# Side-chain preferences of a minibinder for a minor tail protein

The target was a minor tail protein, or possibly a single domain of it, and the binding site lay largely on its surface loops.

Target sequence: MAAGPWTPVNSTRTNLLNGTFDLDSDSFKVALVTSSGNISASTTAWSGVTGEVTSGNGYTTGGESVTLSLTGTTSVAVTFASNPVWTASGSGIAAKWAVIYEVGGNVLAYALLNSDGSTSTTTDGNTLTVNSPGANYIFTLA

Starting 74-residue minibinder: QLSPKQKAVLNSGKPNAMEHKMAQELSAKHGRKEGKAIFKRFEKEQEEFVLQNNVEDEAEVLAFAEAFLEKQMQ

In silico complex, binder last:
């Protein structure tokens, strides 16, 4: 299933402009967060986010590493070079949000896994893919 | 190229927690720009260590990371 649309957190604007984020060089991950989490537009540091999915059933604390790609000239799109994928096992993976963050740093953006805001459940043997092929860019600068 | 087992040991609970700690401590000690540069070097050296030594044991990954961090905090 695709996630999106992506919402940059408020501080991402400053972090892009002051060089805190170097999008195609810094180390980013995508983590999954439950409905009990506190992720919002006012979130800043990843360390302040609550409600990350617990390790197990195909999910590892911290989520999956991603590389961000910048494509274009007069409109530059930020995308995943390869979409992160979890293969669920056991009791499965249940999450509401996908969160992009810099390792040891700040959140870049977050997105609903289901457009209606419901918990997305991936059962044993099935995969969860964030930003499926042919899907959305994270954001653009035009 | 890292094998599936080598990739799995790098993306496991304790190595992930150590990676997060490494990034935070390097930036706190050396400032944002230099700390990030050192962290990127750590990521590259960690992968090279795992590949060259055929590391499949979480303890070896953690020992490498701890030694790397100790050098940078001097």
């Amino acid at each position: 299933m695709a996630a999106g649309p992506w919402t940059p957190v408020n501080s991402t604007r400053t972090n892009l402009l002051n060089g805190t984020f170097d999008l195609d060089s810094d180390s980013f991950k995508v983590a999954l967060v439950t409905s009990s989490g506190n992720i919002s537009a006012s979130t800043t540091a990843w360390s302040g986010v609550t409600g990350e999915v617990t390790s197990g059933n195909g999910y590892t604390t911290g989520g999956e590493s991603v590389t961000l790609s910048l494509t274009g000239t007069t409109s530059v799109a930020v995308t995943f070079a390869s979409n992160p994928v979890w293969t669920a096992s056991g009791s499965g993976i249940a999450a509401k949000w996908a969160v992009i963050y810099e390792v040891g740093g700040n959140v870049l953006a977050y997105a609903l896994l289901n457009s209606d805001g419901s918990t997305s459940t991936t059962t044993d043997g099935n995969t969860l893919t964030v930003n499926s092929p042919g899907a959305n860019y994270i954001f653009t600068l035009a | 190229q890292l094998s599936p087992k080598q990739k799995a040991v790098l993306n496991s609970g304790k190595p992930n927690a150590m990676e997060h700690k490494m990034a935070q401590e390097l930036s706190a000690k050396h400032g944002r720009k230099e700390g990030k540069a050192i962290f990127k070097r750590f990521e590259k050296e960690q992968e090279e260590f795992v590949l060259q030594n055929n590391v499949e044991d979480e303890a070896e990954v953690l020992a490498f990371a701890e030694a790397f961090l100790e050098k940078q905090m001097q």

On the target, the site included the loop residues Gly19, Thr20, Asp22, Ser25 to Ser27, Thr60 to Gly63, Val103 and Gly104. Strands contributed Lys29, Tyr101 and Glu102, and helices contributed Asn18 and Trp46. Each binder mutant was made from, and compared with, the best design up to that point, termed the parent sequence. All structures and binding outcomes were computed, and none was tested by experiment.

## The second and third helices of the binder

The first mutant combined histidine 20 to tryptophan, in the second helix, with lysine 36 to aspartate, in the third. His20 had rested against target Gly104 and hydrogen-bonded to its backbone. Lys36 had bonded to the backbone of target Thr20 and formed salt bridges with Asp26 and Glu102. It seemed that the pair, when placed in the parent sequence, was highly unfavorable to predicted binding. No reliable bound arrangement emerged. An aspartate facing acidic residues and a bulky indole beside the Gly104 loop were both plausible causes.

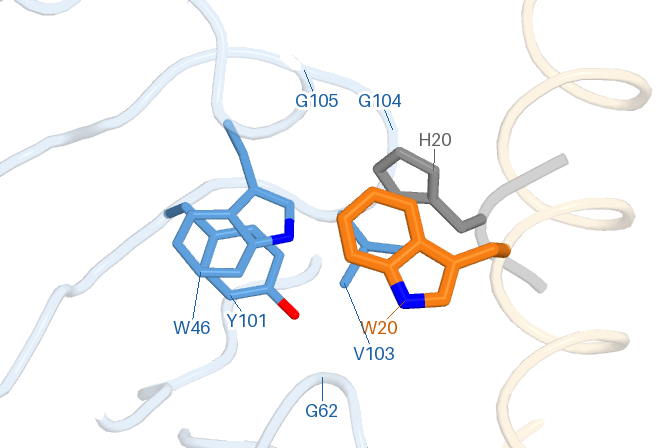
Histidine 20 to tryptophan near target Trp46, Tyr101, Val103 and Gly104, with the old side chain in gray, the new one in orange and target residues in blue. Throughout, dashed lines are the polar contacts of just the one model drawn; the text goes by what most predictions agree on, which may be fewer bonds.

Histidine 20 to asparagine was considered next, again replacing the ring that lay against target Gly104. Relative to the parent sequence, predicted affinity was raised, and the mutation was carried forward. Asn20 kept the backbone hydrogen bond but gave up the packing, which suggested that a compact polar group suited this position better than a ring.

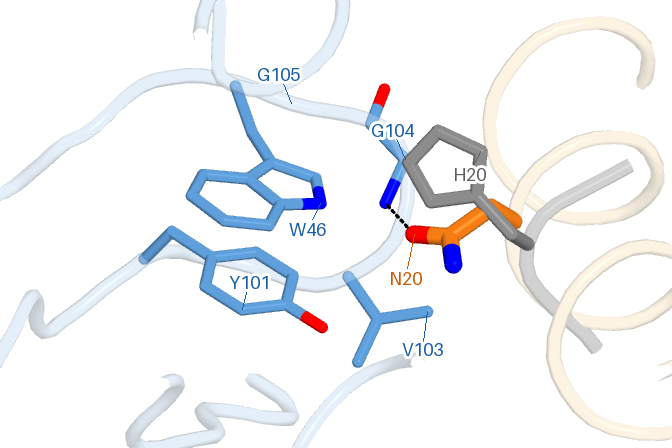
Histidine 20 to asparagine, with target Trp46, Tyr101, Val103 and Gly104.

Alanine 23 to glycine was paired with arginine 32 to histidine. Ala23 had sat against target Val103, while Arg32, in the third helix, had lain on target Thr20 and bonded to the backbone of Asn18. The pair probably left the binder holding the target less tightly, according to the prediction, and was discarded. Gly23 only grazed target Gly104, and His32 made no lasting contact. Binder Gln24 gained a bond to target Ser47, binder Lys40 traded target Ser25 for a salt bridge with Asp26, and binder Asn11 lost its bond to target Glu64. Losing either the alanine's methyl group or the arginine's reach could have been responsible.

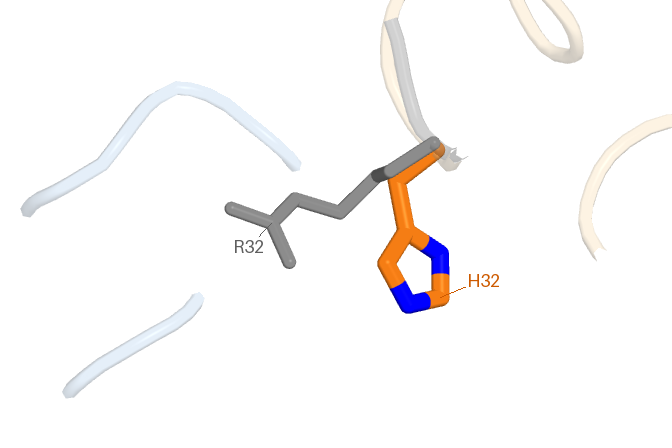
Arginine 32 to histidine, with the old binder laid onto the new pose and no target residue near enough to draw.

Further along the third helix, phenylalanine 39 to alanine accompanied lysine 40 to glutamine. Phe39 had packed against target Val103, and Lys40 had bonded to the backbone of target Ser25. These mutations appeared strongly unfavorable to modelled binding, and the parent sequence stood. The mutant could not be placed on the target with confidence. It may have missed the aromatic cover over Val103, the positive charge near target Asp26, or both.

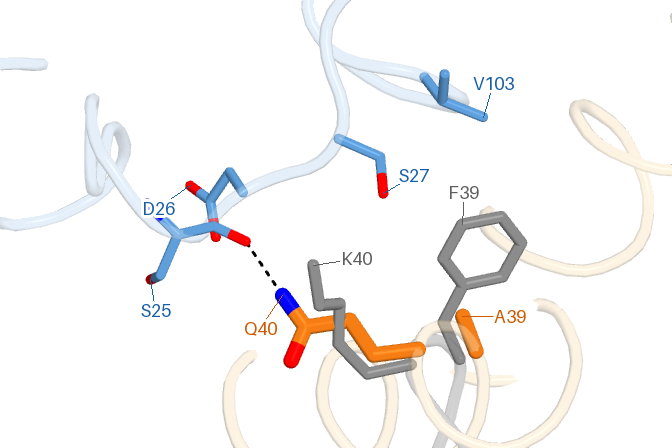
Lysine 40 to glutamine and phenylalanine 39 to alanine, with target Ser25, Asp26, Ser27 and Val103.

## Around the target's Gly104 and Glu64

Glutamine 24 to serine was then considered with alanine 65 to methionine. Gln24, in the second helix, had lain against target Gly104, whereas Ala65, in the fourth, had no persistent target contact. Predicted affinity was neither appreciably raised nor lowered, so neither mutation was retained. Ser24 still met Gly104 and Met65 stayed clear of the target, consistent with an interface that had changed little.

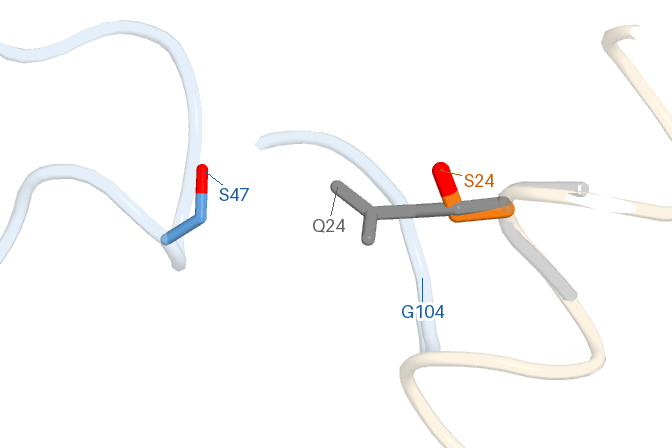
Glutamine 24 to serine, with target Ser47 and Gly104.

Asparagine 11 to proline altered a binder loop residue that had hydrogen-bonded to target Glu64. The mutation probably left the binder attaching far less tightly, as modelled, and was rejected. No dependable complex was obtained. Proline restricts backbone rotation and lacks an amide hydrogen, so it may have distorted the loop leading into the second helix.

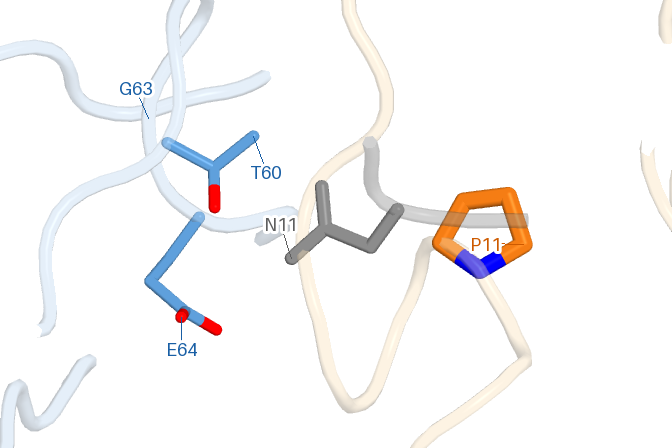
Asparagine 11 to proline, with target Thr60, Gly63 and Glu64.

Proline 15 to threonine was combined with glutamine 24 to serine. Pro15, early in the second helix, had made no regular contact with the target, and Gln24 had rested on target Gly104. In the parent sequence this pair seemed favorable to predicted binding, and both mutations were kept. Thr15 did not engage the target, Ser24 preserved the packing, and the bond from binder Asn11 to target Glu64 disappeared. These contacts did not explain the gain. The earlier neutral result with Ser24 hinted at a role for position 15, but neither mutation was tested alone.

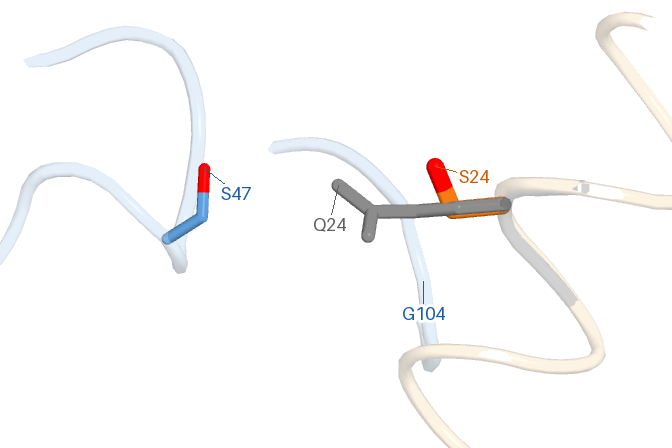
Glutamine 24 to serine, shown beside target Ser47 and Gly104.

Asparagine 20 to glutamine lengthened the side chain that bonded to the backbone of target Gly104. Computed affinity was lowered relative to the parent sequence, which was retained. Gln20 kept that bond, added one to target Tyr101 and packed against Val103, but binder Ser24 lost its contact with Gly104. The extra methylene may have nudged the helix away from the loop, at a cost that the new contacts did not repay.

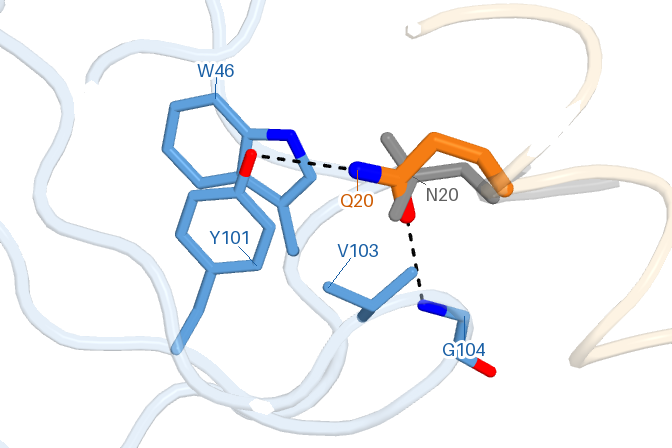
Asparagine 20 to glutamine, with target Trp46, Tyr101, Val103 and Gly104.

## The target's Lys29 and acidic patch

Asparagine 16 to tyrosine was introduced with lysine 36 to arginine. Asn16, in the second helix, had hydrogen-bonded to target Lys29 and the backbone of Thr61 while resting on Gly62. Lys36 had engaged target Thr20, Asp26 and Glu102. The pair was predicted to leave the binder holding on much less tightly and was dropped. No credible binding mode remained. Tyrosine was perhaps too large for the space beside Gly62, although arginine, despite keeping the charge, might also have fitted poorly.

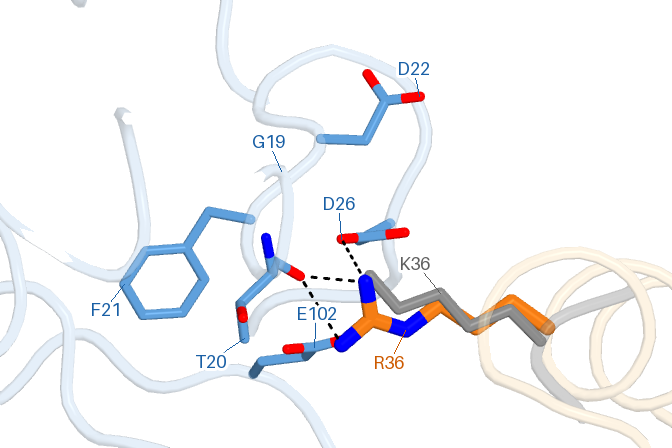
Lysine 36 to arginine, with target Thr20, Asp22, Asp26 and Glu102.

Another mutant joined asparagine 16 to glutamine with arginine 32 to asparagine. Asn16 had linked target Lys29 to the Thr61 loop, and Arg32 had lain over target Gly19 and Thr20, bonding to the Asn18 and Gly19 backbones. The combination seemed highly unfavorable to computed binding and was not kept. The position of the binder became uncertain. Glutamine may have overshot its partners, and asparagine may have fallen short of those that arginine reached.

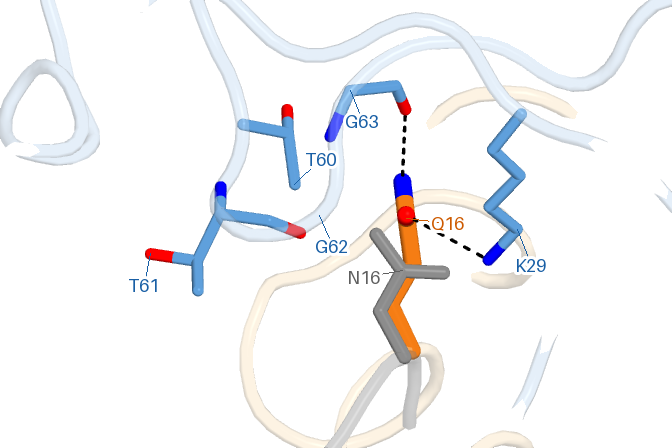
Asparagine 16 to glutamine, with target Lys29, Thr60, Thr61, Gly62 and Gly63.

Asparagine 16 to tyrosine was also considered with glutamate 43 to aspartate. Asn16 had contacted target Lys29, Thr61 and Gly62, while Glu43, in the third helix, had hydrogen-bonded to target Ser27. Predicted affinity fell sharply, and the parent sequence remained. Again, no trustworthy complex resulted. The recurrence of Tyr16 cast suspicion on its bulk, though the shorter Asp43 might also have failed to reach Ser27.

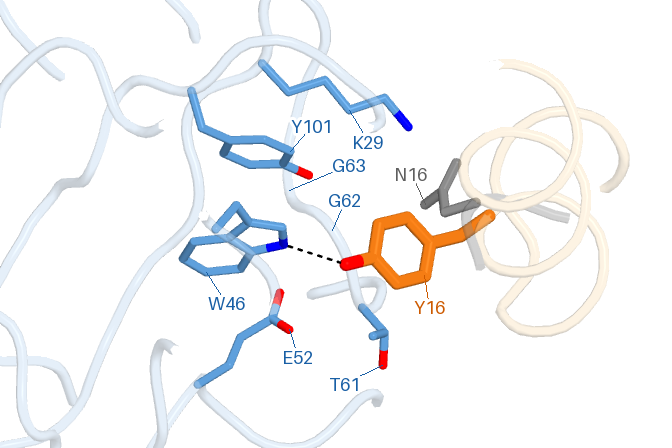
Asparagine 16 to tyrosine, with target Lys29, Trp46, Thr61, Gly62 and Tyr101.

Serine 24 to glutamate was paired with lysine 36 to methionine. Ser24 had lain against target Gly104, and Lys36 had tied target Thr20 to the acidic Asp26 and Glu102. By prediction, the pair probably left the binder far more loosely attached, and it was set aside. Glu24 still packed on Gly104, but Met36 merely brushed target Glu102 and Val103, and binder Arg32 lost its backbone bonds. Methionine approximates the shape of lysine without its charge, so the missing salt bridges were the likelier cause.

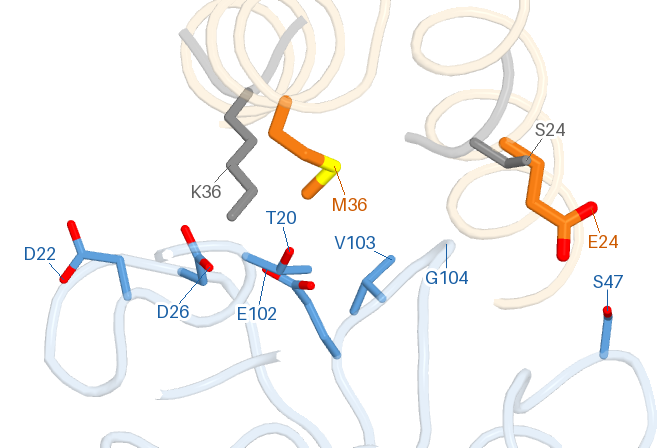
Lysine 36 to methionine and serine 24 to glutamate, with target Thr20, Asp26, Glu102, Val103 and Gly104.

## The periphery and the polar contacts

Valine 9 to alanine changed a residue in the first helix that had no sustained contact with the target. Placed in the parent sequence, it appeared favorable to predicted binding and was carried forward. Ala9 was likewise out of contact. Alanine's greater helix propensity might have helped, but the interface offered no explanation.

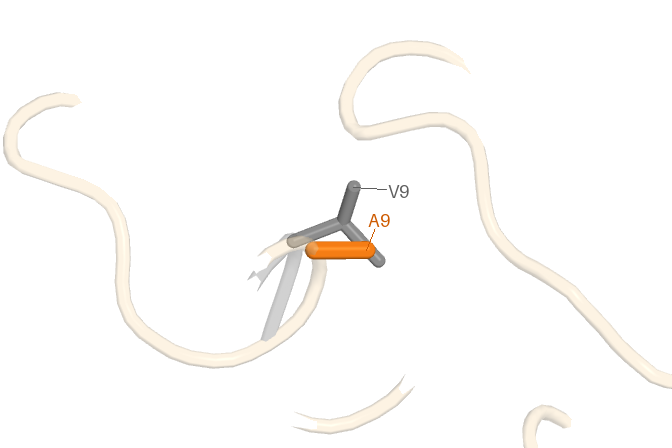
Valine 9 to alanine, with no target residue close enough to be drawn.

Asparagine 11 to aspartate was considered alongside lysine 36 to glutamate. Asn11 now only skimmed target Thr60, whereas Lys36 retained its Thr20 bond and its salt bridges. Modelled affinity was greatly lowered, and the mutant was rejected. Asp11 lay near target Glu64, Glu36 lay near target Asp26 and Glu102, and binder Arg32 lost its bond to target Asn18. Repulsion between like charges was a likely cause at either position.

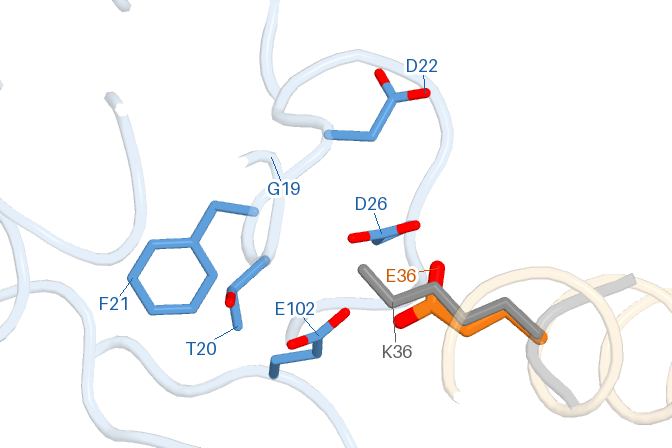
Lysine 36 to glutamate, with target Thr20, Asp22, Asp26 and Glu102.

Asparagine 20 to glutamine was combined with glutamate 47 to lysine. Asn20 had bonded to target Gly104, and Glu47, in the third helix, had stood apart from the target. The pair probably left the binder less tightly bound, as computed, and was not adopted. Gln20 again added contacts with target Tyr101 and Val103, while Lys47 found no partner. Binder Ser24 lost target Gly104, and binder Arg32 lost its bond to target Gly19. The resemblance to the single mutant pointed to the length of glutamine.

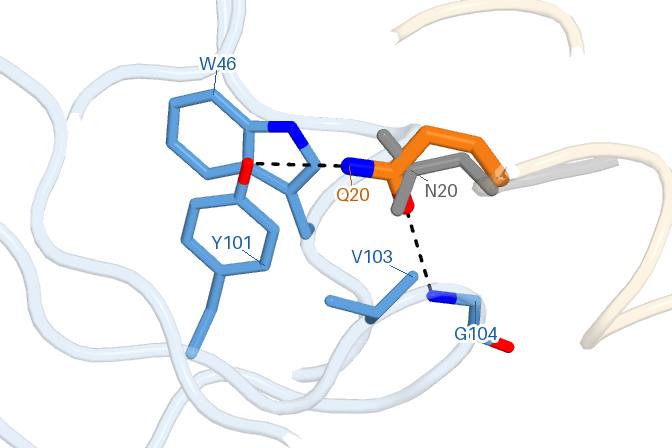
Asparagine 20 to glutamine, shown beside target Trp46, Tyr101, Val103 and Gly104.

Asparagine 11 to tyrosine accompanied glutamate 43 to glutamine. Asn11 had lightly touched target Thr60, and Glu43 had bonded to target Ser27. It seemed that this pair favored predicted binding, and it entered the parent sequence. The new residues kept those same contacts, and binder Glu19 gained packing against target Val103. Removing a negative charge near target Asp26 may have helped, but the contribution of Tyr11 could not be separated.

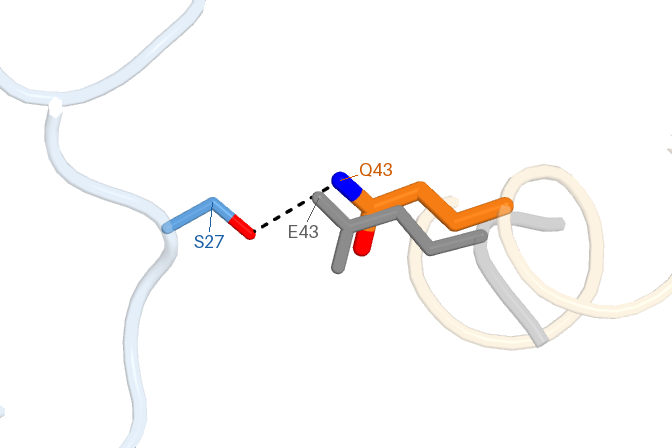
Glutamate 43 to glutamine, with target Ser27.

Asparagine 16 to aspartate was considered alone, replacing the amide that bonded to target Lys29 and Thr61 and rested on Gly62. Predicted affinity was markedly lowered, and asparagine was retained. Asp16 formed a salt bridge with Lys29 and packed on Thr61, while binder Phe39 gained contact with target Ser27. However, the Thr61 backbone bond and the Gly62 packing were lost. A carboxylate cannot donate a hydrogen bond, so the position probably required a donor as well as asparagine's size.

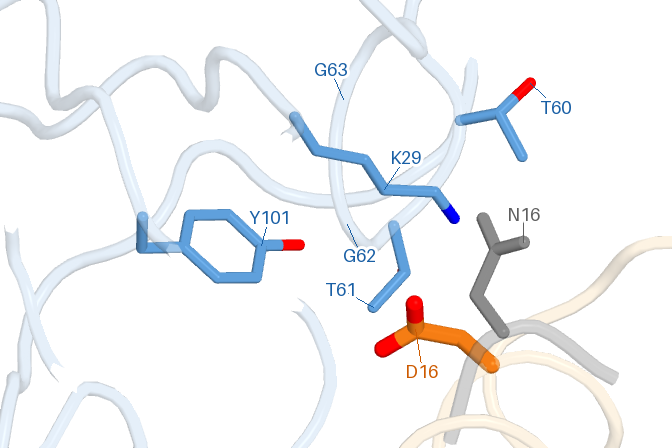
Asparagine 16 to aspartate, with target Lys29, Thr61, Gly62 and Tyr101.

## The interface as a whole

The best design carried valine 9 to alanine, asparagine 11 to tyrosine, proline 15 to threonine, histidine 20 to asparagine, glutamine 24 to serine and glutamate 43 to glutamine. It was predicted to bind far better than the starting design, with a confidently modelled interface.

Final sequence: QLSPKQKAALYSGKTNAMENKMASELSAKHGRKEGKAIFKRFQKEQEEFVLQNNVEDEAEVLAFAEAFLEKQMQ

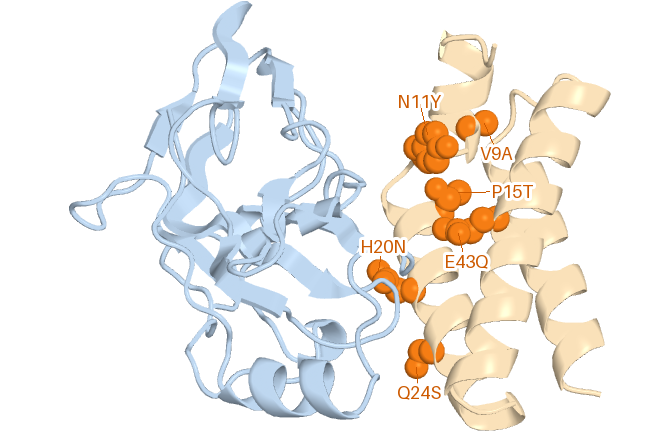
The final complex, with the target in pale blue, the binder in pale orange and side chains that differ from the start as orange spheres.

In the binder's second helix, the predictions favored short amides: Asn16 against target Lys29 and Thr61, and Asn20 against the Gly104 backbone. Binder Glu19 paired with target Lys29 and joined binder Ala23 and Phe39 around target Val103, while a small serine sufficed at position 24. In the third helix, they favored long basic side chains, with Arg32 reaching the backbone of target Asn18 and Gly19, Lys36 meeting target Asp26 and Glu102, and Lys40 bonding to target Ser25 and Ser27. Neutral Gln43 also bonded to Ser27. Support for several of these choices came only from paired mutations, and Glu19 was never varied.

The predictions argued against proline at binder position 11, aspartate at 16 and glutamine at 20. Less directly, they disfavored bulk at 16 or 20, smaller residues at 23, 32 or 39, any tested replacement of Lys36, and negative charge facing the target's acidic residues.